Researcher: The target is a putative glycolipid-binding domain-containing protein from Microbacteriaceae.

Target sequence: MLEASWRDEETGAVERLRVTTGLEVRASSVIQGGEGAIRYELVLGADWTTRSLELESTAGGTLHVSSDGQGGWEVDGQTRPDLAEAVDLDLAATPFTNTLPIQRLGGALAEGEQLELVVAWVDPSSLELHPDRQVYTRLGPQRWRFASPDSGFERDLEVDEHGLVLDYPGLFTRIGG

Starting binder sequence: SREEEVEKQDEENVEKFKKILKKKIEEMKKAGLSPEEIEYHAEIMTNPFKSRFKGIADRLLNQ

Here is the predicted structure of the unmutated complex.
Amino acid sequence: MLEASWRDEETGAVERLRVTTGLEVRASSVIQGGEGAIRYELVLGADWTTRSLELESTAGGTLHVSSDGQGGWEVDGQTRPDLAEAVDLDLAATPFTNTLPIQRLGGALAEGEQLELVVAWVDPSSLELHPDRQVYTRLGPQRWRFASPDSGFERDLEVDEHGLVLDYPGLFTRIGG
Amino acid sequence: SREEEVEKQDEENVEKFKKILKKKIEEMKKAGLSPEEIEYHAEIMTNPFKSRFKGIADRLLNQ
Repeated sequence: MLEASWRDEETGAVERLRVTTGLEVRASSVIQGGEGAIRYELVLGADWTTRSLELESTAGGTLHVSSDGQGGWEVDGQTRPDLAEAVDLDLAATPFTNTLPIQRLGGALAEGEQLELVVAWVDPSSLELHPDRQVYTRLGPQRWRFASPDSGFERDLEVDEHGLVLDYPGLFTRIGG
Repeated sequence: SREEEVEKQDEENVEKFKKILKKKIEEMKKAGLSPEEIEYHAEIMTNPFKSRFKGIADRLLNQ
């Protein structure tokens, strides 16, 4: 079992995450102290492909997402063909979902090599989903450059040996686990 | 300082976003999209960016 806690440096919110591994990867988390409370449960295949998200937010309501791990997505019971290129979910309220592509694909990368991918990005306030192109560049054993080319956003991340964020400069700081 | 470097990087990210958005708006006009269609797509592009930077992005984009 893995545990991690983070502080959101913009809102002051604190996340407490638990992850269990086995025939599936299951993450359970509570985020409190910001604009409202969020509770989520994220289920991944043993290969870290996204299979479901259950999310409750005091500010935004509830969200249910499911996926077959191969680009078949449903959001609150509605099929989403616009997300067909995506395998990974990205929940912007947490740095945990940065771990998903790192764990799924990152083990084969040498320094300087990149993952180019599309994620199913979840807006933390509206709970709407959109595809987002992303690039992860391996900079070292515990360092990755994250980029969203369509927005121009870029940040170098520090991660632990499990790919869980230690430092997302200006956005999230690891405070436990 | 680390705080100064993060703020400088955030300013650079915002300036890149403004250029990207301006280019996309010009492309949509050239393709014949209506003002309502352009505003819709521009809002979709802007929301993910604001969510990554929240208060900092709002301050810088609305100056």

Modeller: All structures and binding effects discussed here are computed, and none is measured.

Researcher: Assume Arg2Gln is introduced in the binder's first helix. Is binding predicted to drop?

Modeller: Yes, it is predicted to drop. Arg2 forms a salt bridge with target Asp167, which neutral glutamine cannot reproduce. That may explain the loss, though the variant has no reliable placement on the target. The starting design remains the parent sequence.

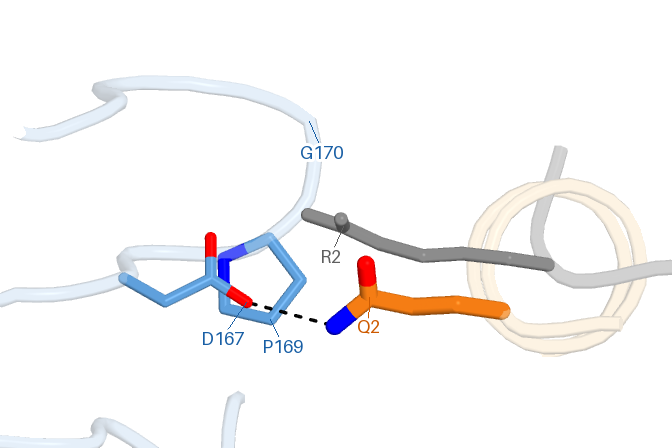
Arg2Gln near target Asp167, with the old side chain gray, the new one orange and target residues blue. Each close-up shows one of several predicted models, with close polar atoms joined by dashes; only those that persist from model to model count as bonds in the text.

Researcher: Any binding penalty from combining Gln9Glu, Asn13Gln and Pro48Arg?

Modeller: Essentially none is predicted, and no bonus either. In the first helix, position 9 loses its hydrogen bond to target Arg155, while Gln13 gains one but gives up packing against target Phe153. In the second helix, Arg48 keeps proline's contact with target Trp121 and adds a salt bridge to target Asp132. Gains and losses may cancel, and the edits are not kept.

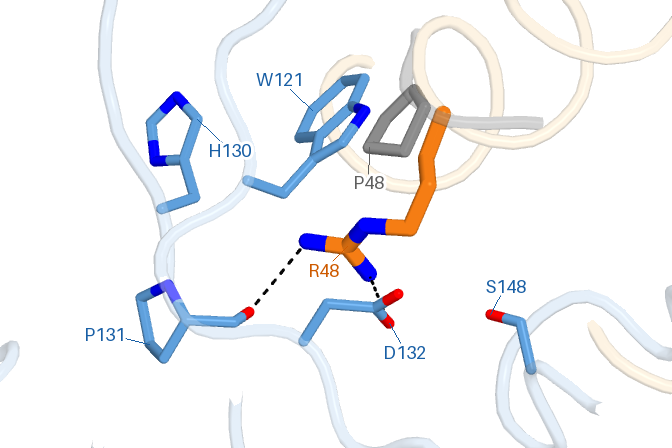
Pro48Arg near target Trp121, Pro131 and Asp132.

Researcher: Are Gln9His, Asn47Asp and Pro48Ser together likely to strengthen binding?

Modeller: No, they are predicted to weaken it greatly. In the parent sequence, Gln9 hydrogen-bonds to target Arg155, Asn47 grazes target Trp121, and Pro48 rests against that ring. The variant's position is too uncertain to read new contacts, and no single edit can be blamed.

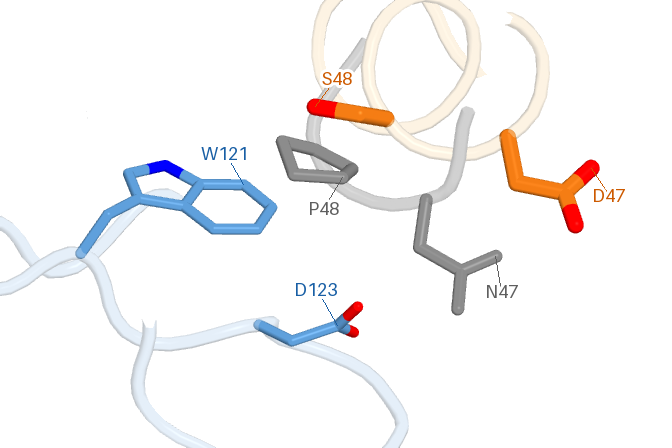
Pro48Ser and Asn47Asp near target Trp121 and Asp123.

Researcher: Does Arg52His, in the loop after the second helix, strengthen binding?

Modeller: No, predicted binding gets weaker. Arg52 forms a salt bridge with target Asp132 and lies against target Phe153. Shorter, mostly neutral histidine probably cannot maintain that bridge, although the variant gives no dependable structure to check.

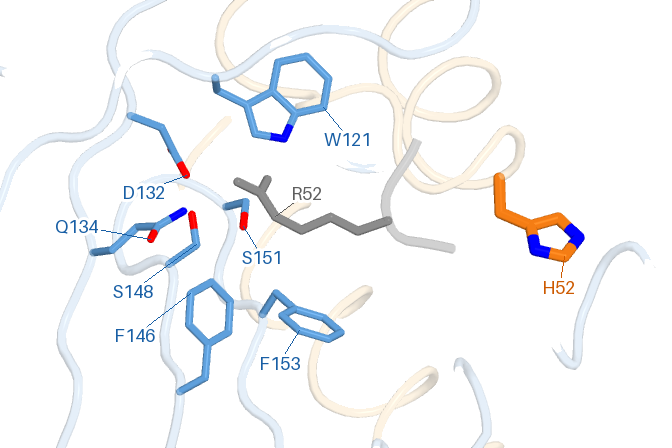
Arg52His laid onto the parent sequence's pose, near target Asp132 and Phe153.

Researcher: Does Val6Leu leave affinity intact?

Modeller: No, predicted affinity drops. Val6, in the first helix, nestles against target Pro169 and Gly170. Leucine may be too long for that spot, but how this variant docks is unclear.

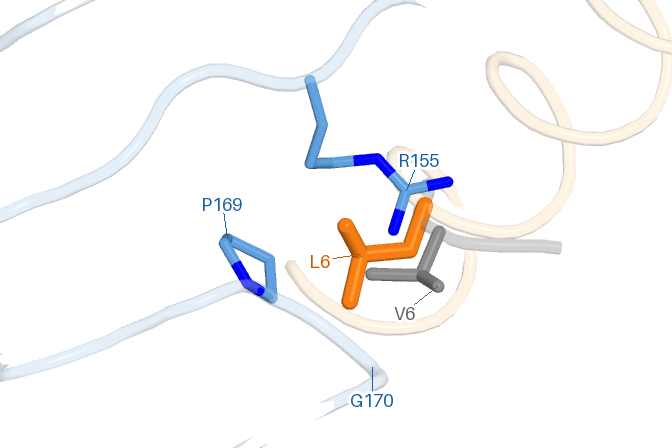
Val6Leu near target Pro169 and Gly170.

Researcher: Assume Val6Met, Lys16Tyr and Phe53Trp are introduced. Is binding predicted to drop?

Modeller: Yes, it is predicted to drop sharply. Val6 contacts target Pro169, Lys16 meets target Gly152, and loop residue Phe53 touches target Phe153. Each replacement is bulkier, so crowding is plausible, but no trustworthy pose emerges and the edits' effects cannot be separated.

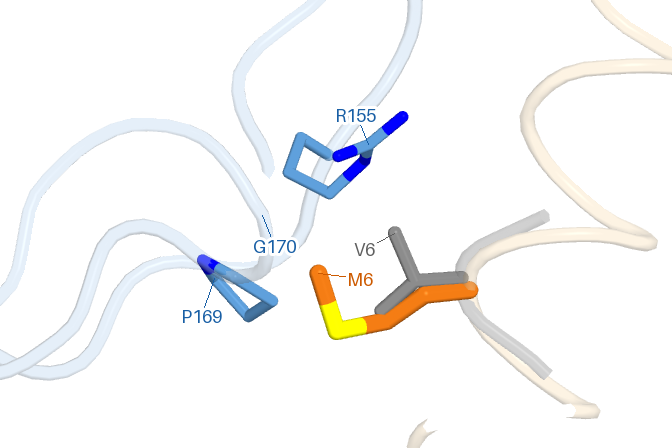
Val6Met laid onto the parent sequence's pose, near target Pro169 and Gly170.

Researcher: Any binding penalty from Lys16Arg, Asn47Trp and Lys50Arg together?

Modeller: None; the prediction is a bonus. Arg16 keeps lysine's contact with target Gly152, adding a hydrogen bond to its backbone and a salt bridge to target Glu154. Where Asn47 only brushes target Trp121, the broad Trp47 ring covers target Ala92, Trp121 and Asp132. In the loop, Lys50 has no stable partner, whereas Arg50 forms salt bridges with target Asp8 and Glu10 and lies along target Leu171 and Phe172. Arginine seems suited to these acidic patches, though the credit belongs to the set. This variant becomes the parent sequence.

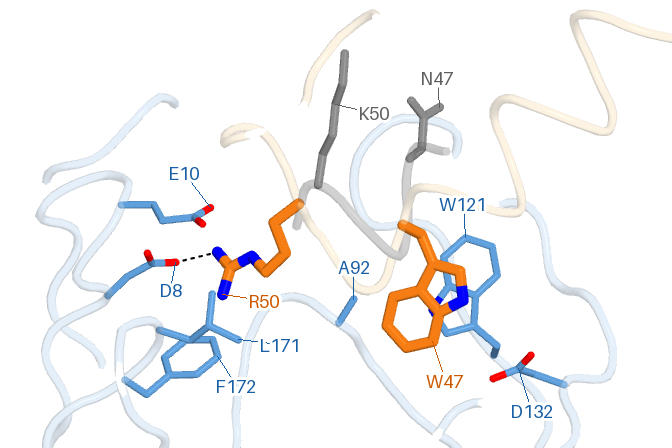
Lys50Arg and Asn47Trp near target Asp8, Glu10 and Trp121, with the old binder laid onto the new pose.

Researcher: Is Phe17Ile likely to strengthen binding?

Modeller: No, it is expected to weaken it greatly. Phe17, in the first helix, presses against target Ser151, while isoleucine only skims target Ser151, Gly152 and Phe153. Hydrophobicity alone seems insufficient without the ring's reach and flat face.

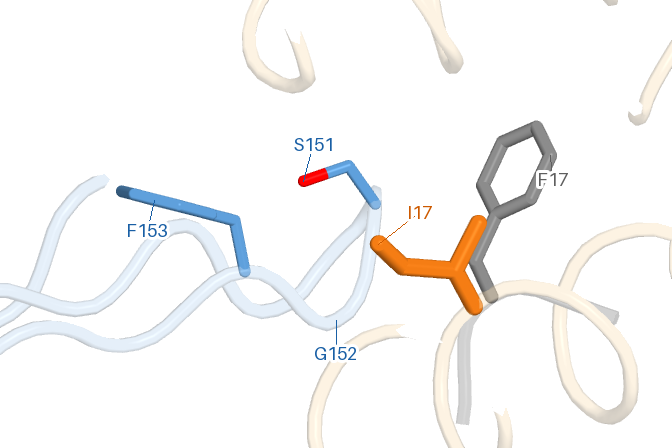
Phe17Ile near target Ser151, Gly152 and Phe153.

Researcher: Does combining Asp10Leu, Ile20Thr and Ser51Ala strengthen binding?

Modeller: No, modelled binding gets much weaker. Binder Asp10 forms a salt bridge with target Arg155, Ile20 sits against target Asp150 and Ser151, and Ser51 hydrogen-bonds to target Glu10. The edits remove a charge, some nonpolar surface and a hydroxyl. Any could matter, and the variant cannot be placed with confidence.

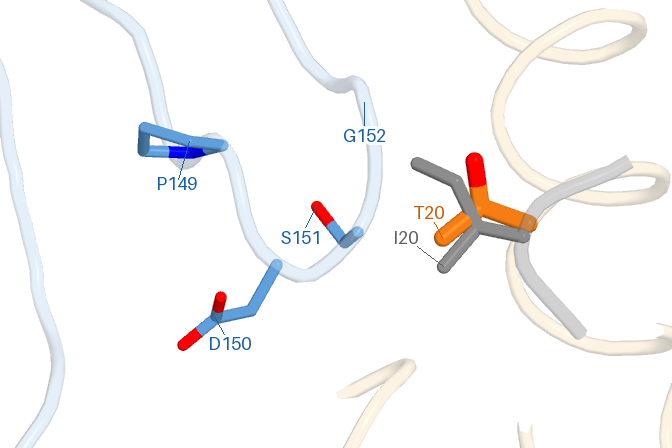
Ile20Thr laid onto the parent sequence's pose, near target Asp150 and Ser151.

Researcher: Does Trp47Glu leave affinity intact?

Modeller: No, computed affinity drops. Glu47 still touches target Trp121 and gains a hydrogen bond to target His130, but loses the packing against target Ala92 and Asp132 and brings negative charge close to target Asp123. Binder Ser51 also loses its hydrogen bonding to target Glu10. Reduced coverage and repulsion probably both contribute.

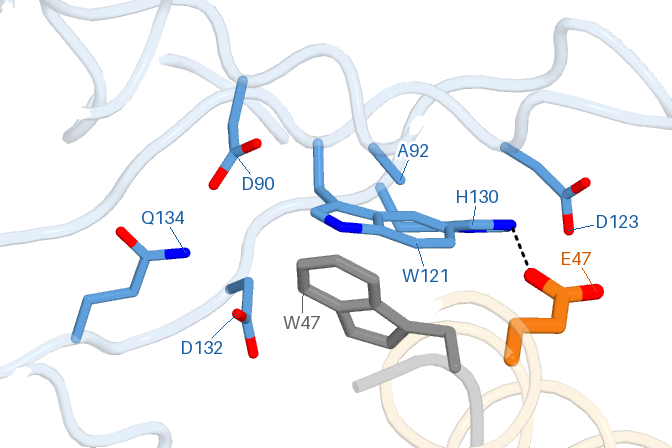
Trp47Glu near target Trp121, Asp123 and His130.

Researcher: Assume Ile20Thr is introduced alone. Is binding predicted to drop?

Modeller: Yes, it is predicted to drop steeply. Ile20 leans from the first helix onto target Asp150 and Ser151, whereas smaller, more polar threonine hardly reaches target Pro149 and Asp150. Binder Trp47 gains contact with target His130, apparently without compensating. Nonpolar bulk seems useful against this target loop.

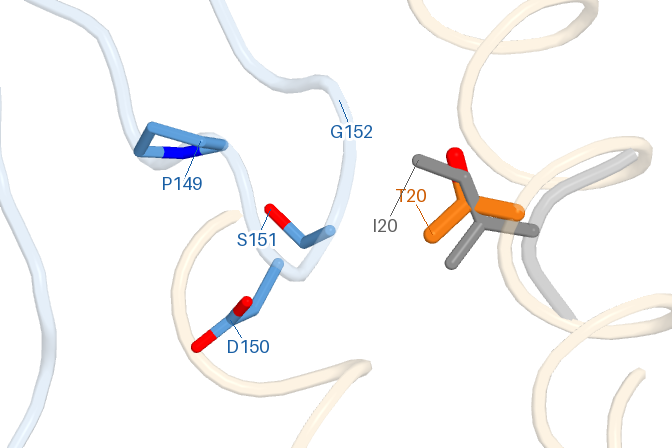
Ile20Thr near target Pro149, Asp150 and Ser151.

Researcher: Any binding penalty from Phe17Gln?

Modeller: Yes, a large predicted penalty. The ring's packing against target Ser151 gives way to glancing contact with target Ser151 and Gly152. The binder shifts, and Arg50 loses its salt bridges to target Asp8 and Glu10. As with isoleucine, the missing aromatic surface is a likely cause.

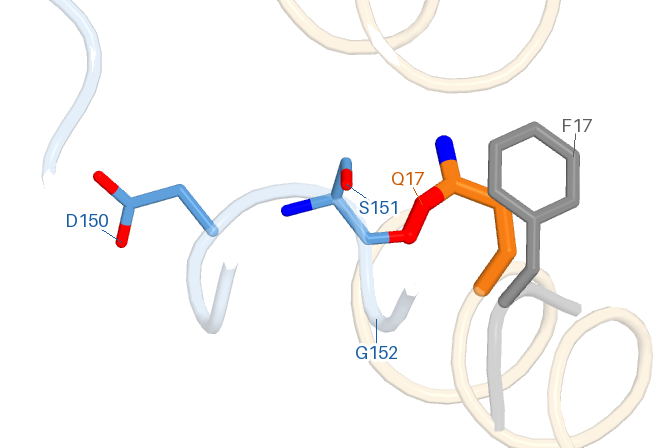
Phe17Gln near target Ser151 and Gly152.

Researcher: Is Pro48Thr likely to strengthen binding?

Modeller: No, the prediction is much weaker binding. In the current parent sequence, Pro48 fits against target Ser151 and Phe153, while Thr48 merely grazes target Trp121, Asp132 and Ser148. The binder moves, gaining salt bridges through Arg52 but separating Phe49 from target Phe153 and Arg50 from target Asp8. Proline's compact, rigid ring may help seat its neighbours.

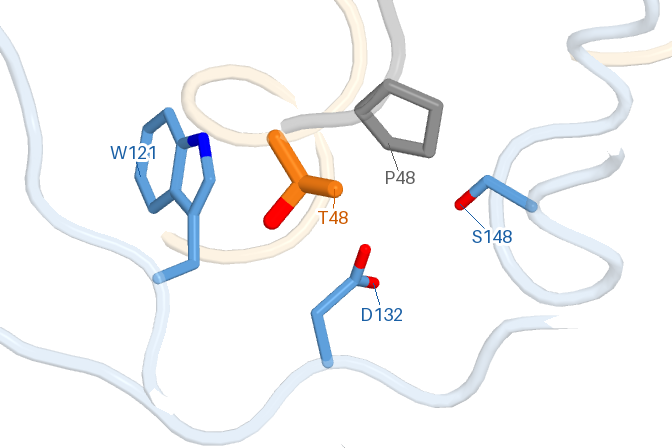
Pro48Thr near target Trp121, Asp132 and Ser148, with the old binder laid onto the new pose.

Researcher: Do Asp10Gln, Ile44Arg and Pro48Val together strengthen binding?

Modeller: No, predicted binding gets far weaker. The edits remove the charge that pairs with target Arg155, the second-helix isoleucine touching target His130, and the proline against target Ser151 and Phe153. Losing proline is a plausible contributor, given the threonine result, but the variant's docking is unresolved and no edit is isolated.

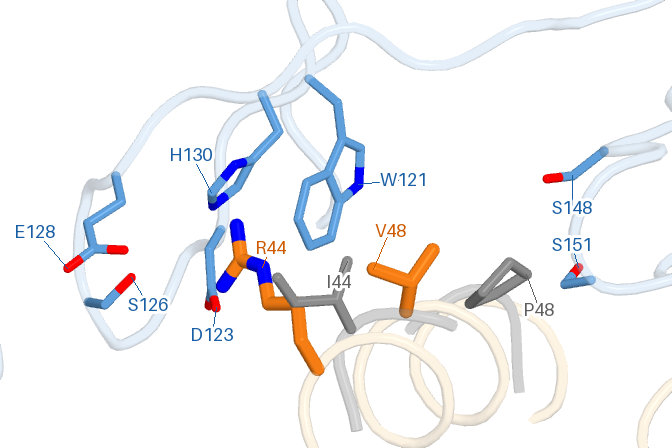
Pro48Val and Ile44Arg laid onto the parent sequence's pose, near target Trp121, His130 and Ser151.

Researcher: Does Val6Ala leave affinity intact?

Modeller: No, expected affinity drops. Valine rests on target Pro169, which alanine scarcely reaches. Nearby, binder Arg2 and Glu5 gain salt bridges, though Arg2 also approaches the like-charged target Arg143. Since leucine fares worse too, this site seems to prefer valine's intermediate size.

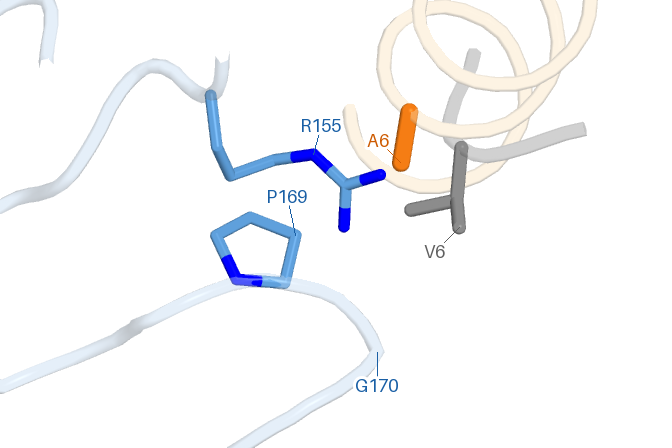
Val6Ala near target Arg155 and Pro169.

Researcher: Assume Trp47Ala is introduced. Is binding predicted to drop?

Modeller: Yes, it is predicted to drop a long way. Alanine retains contact with target Trp121 but loses target Ala92 and Asp132. The binder repositions, and its Pro48 and Phe49 come away from target Phe153. This suggests that the large ring both supplies contact and steadies the surrounding interface.

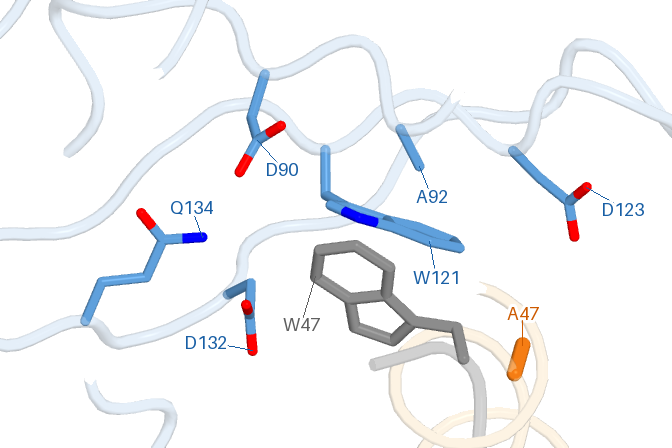
Trp47Ala near target Ala92, Trp121 and Asp132.

Researcher: Any binding penalty from Arg52Lys?

Modeller: None; it is a predicted bonus. In this parent sequence, Arg52 forms a salt bridge with target Glu10 but sits close to positively charged target Arg155. Lys52 makes no persistent target contact, so relief of repulsion may outweigh the lost bridge. The histidine variant belongs to a different setting, where Arg52 pairs with target Asp132. Lys52 is carried forward.

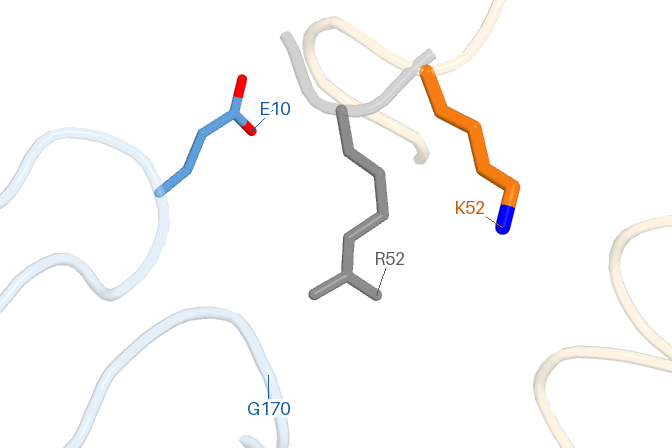
Arg52Lys near target Glu10 and Gly170.

Researcher: Is Ile20Leu likely to strengthen binding?

Modeller: Yes, stronger binding is predicted. With Lys52 in place, Ile20 only brushes the target stretch from Pro149 to Gly152. Leu20 settles against target Ser151, and binder Arg16 gains packing against target Gly152. Unlike threonine, leucine preserves the nonpolar bulk, and its different branching probably fits better. The edit is kept.

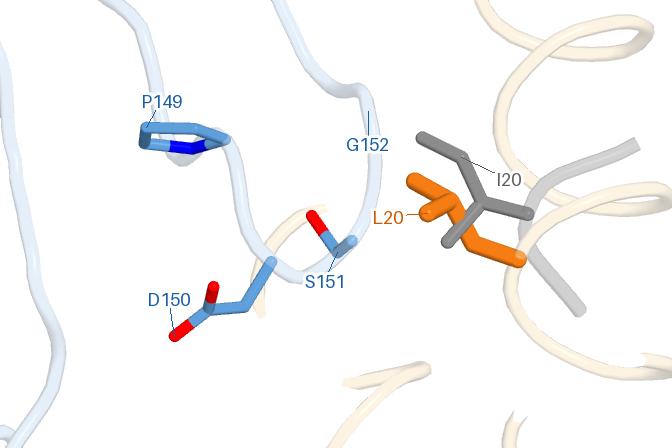
Ile20Leu near target Ser151 and Gly152.

Researcher: Which design comes out best overall?

Modeller: The one carrying Lys16Arg, Ile20Leu, Asn47Trp, Lys50Arg and Arg52Lys. It is predicted to bind far better than the starting design, and its interface is modelled with confidence.

Final binder sequence: SREEEVEKQDEENVERFKKLLKKKIEEMKKAGLSPEEIEYHAEIMTWPFRSKFKGIADRLLNQ

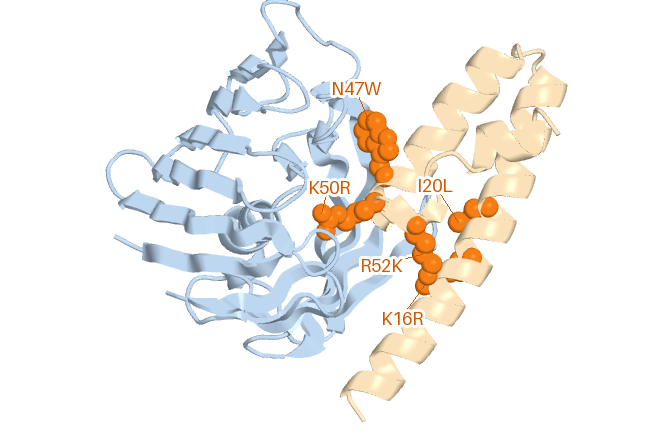
The whole final complex, with the target pale blue, the binder pale orange and side chains that differ from the start as orange spheres.

Researcher: What does this target want from a binder?

Modeller: The predictions favor well-fitted nonpolar side chains around target Ser151 and Phe153: an aromatic ring at binder position 17, leucine at 20 and proline at 48, with Phe49 alongside. They also favor tryptophan at 47 against target Trp121, and medium-sized valine at 6 against target Pro169.

Around that packing, the favored design pairs opposite charges: Arg2 with target Asp167, Asp10 with target Arg155, Arg16 with target Glu154, and Arg50 with target Asp8. Of these, only Arg2 is supported by an edit made alone. At binder position 52, lysine is preferred when arginine would lie near target Arg155.

The predictions argue against removing the rings at binder positions 17, 47 or 48, making 20 small and polar, resizing 6, neutralizing 2, or placing an acid beside target Asp123.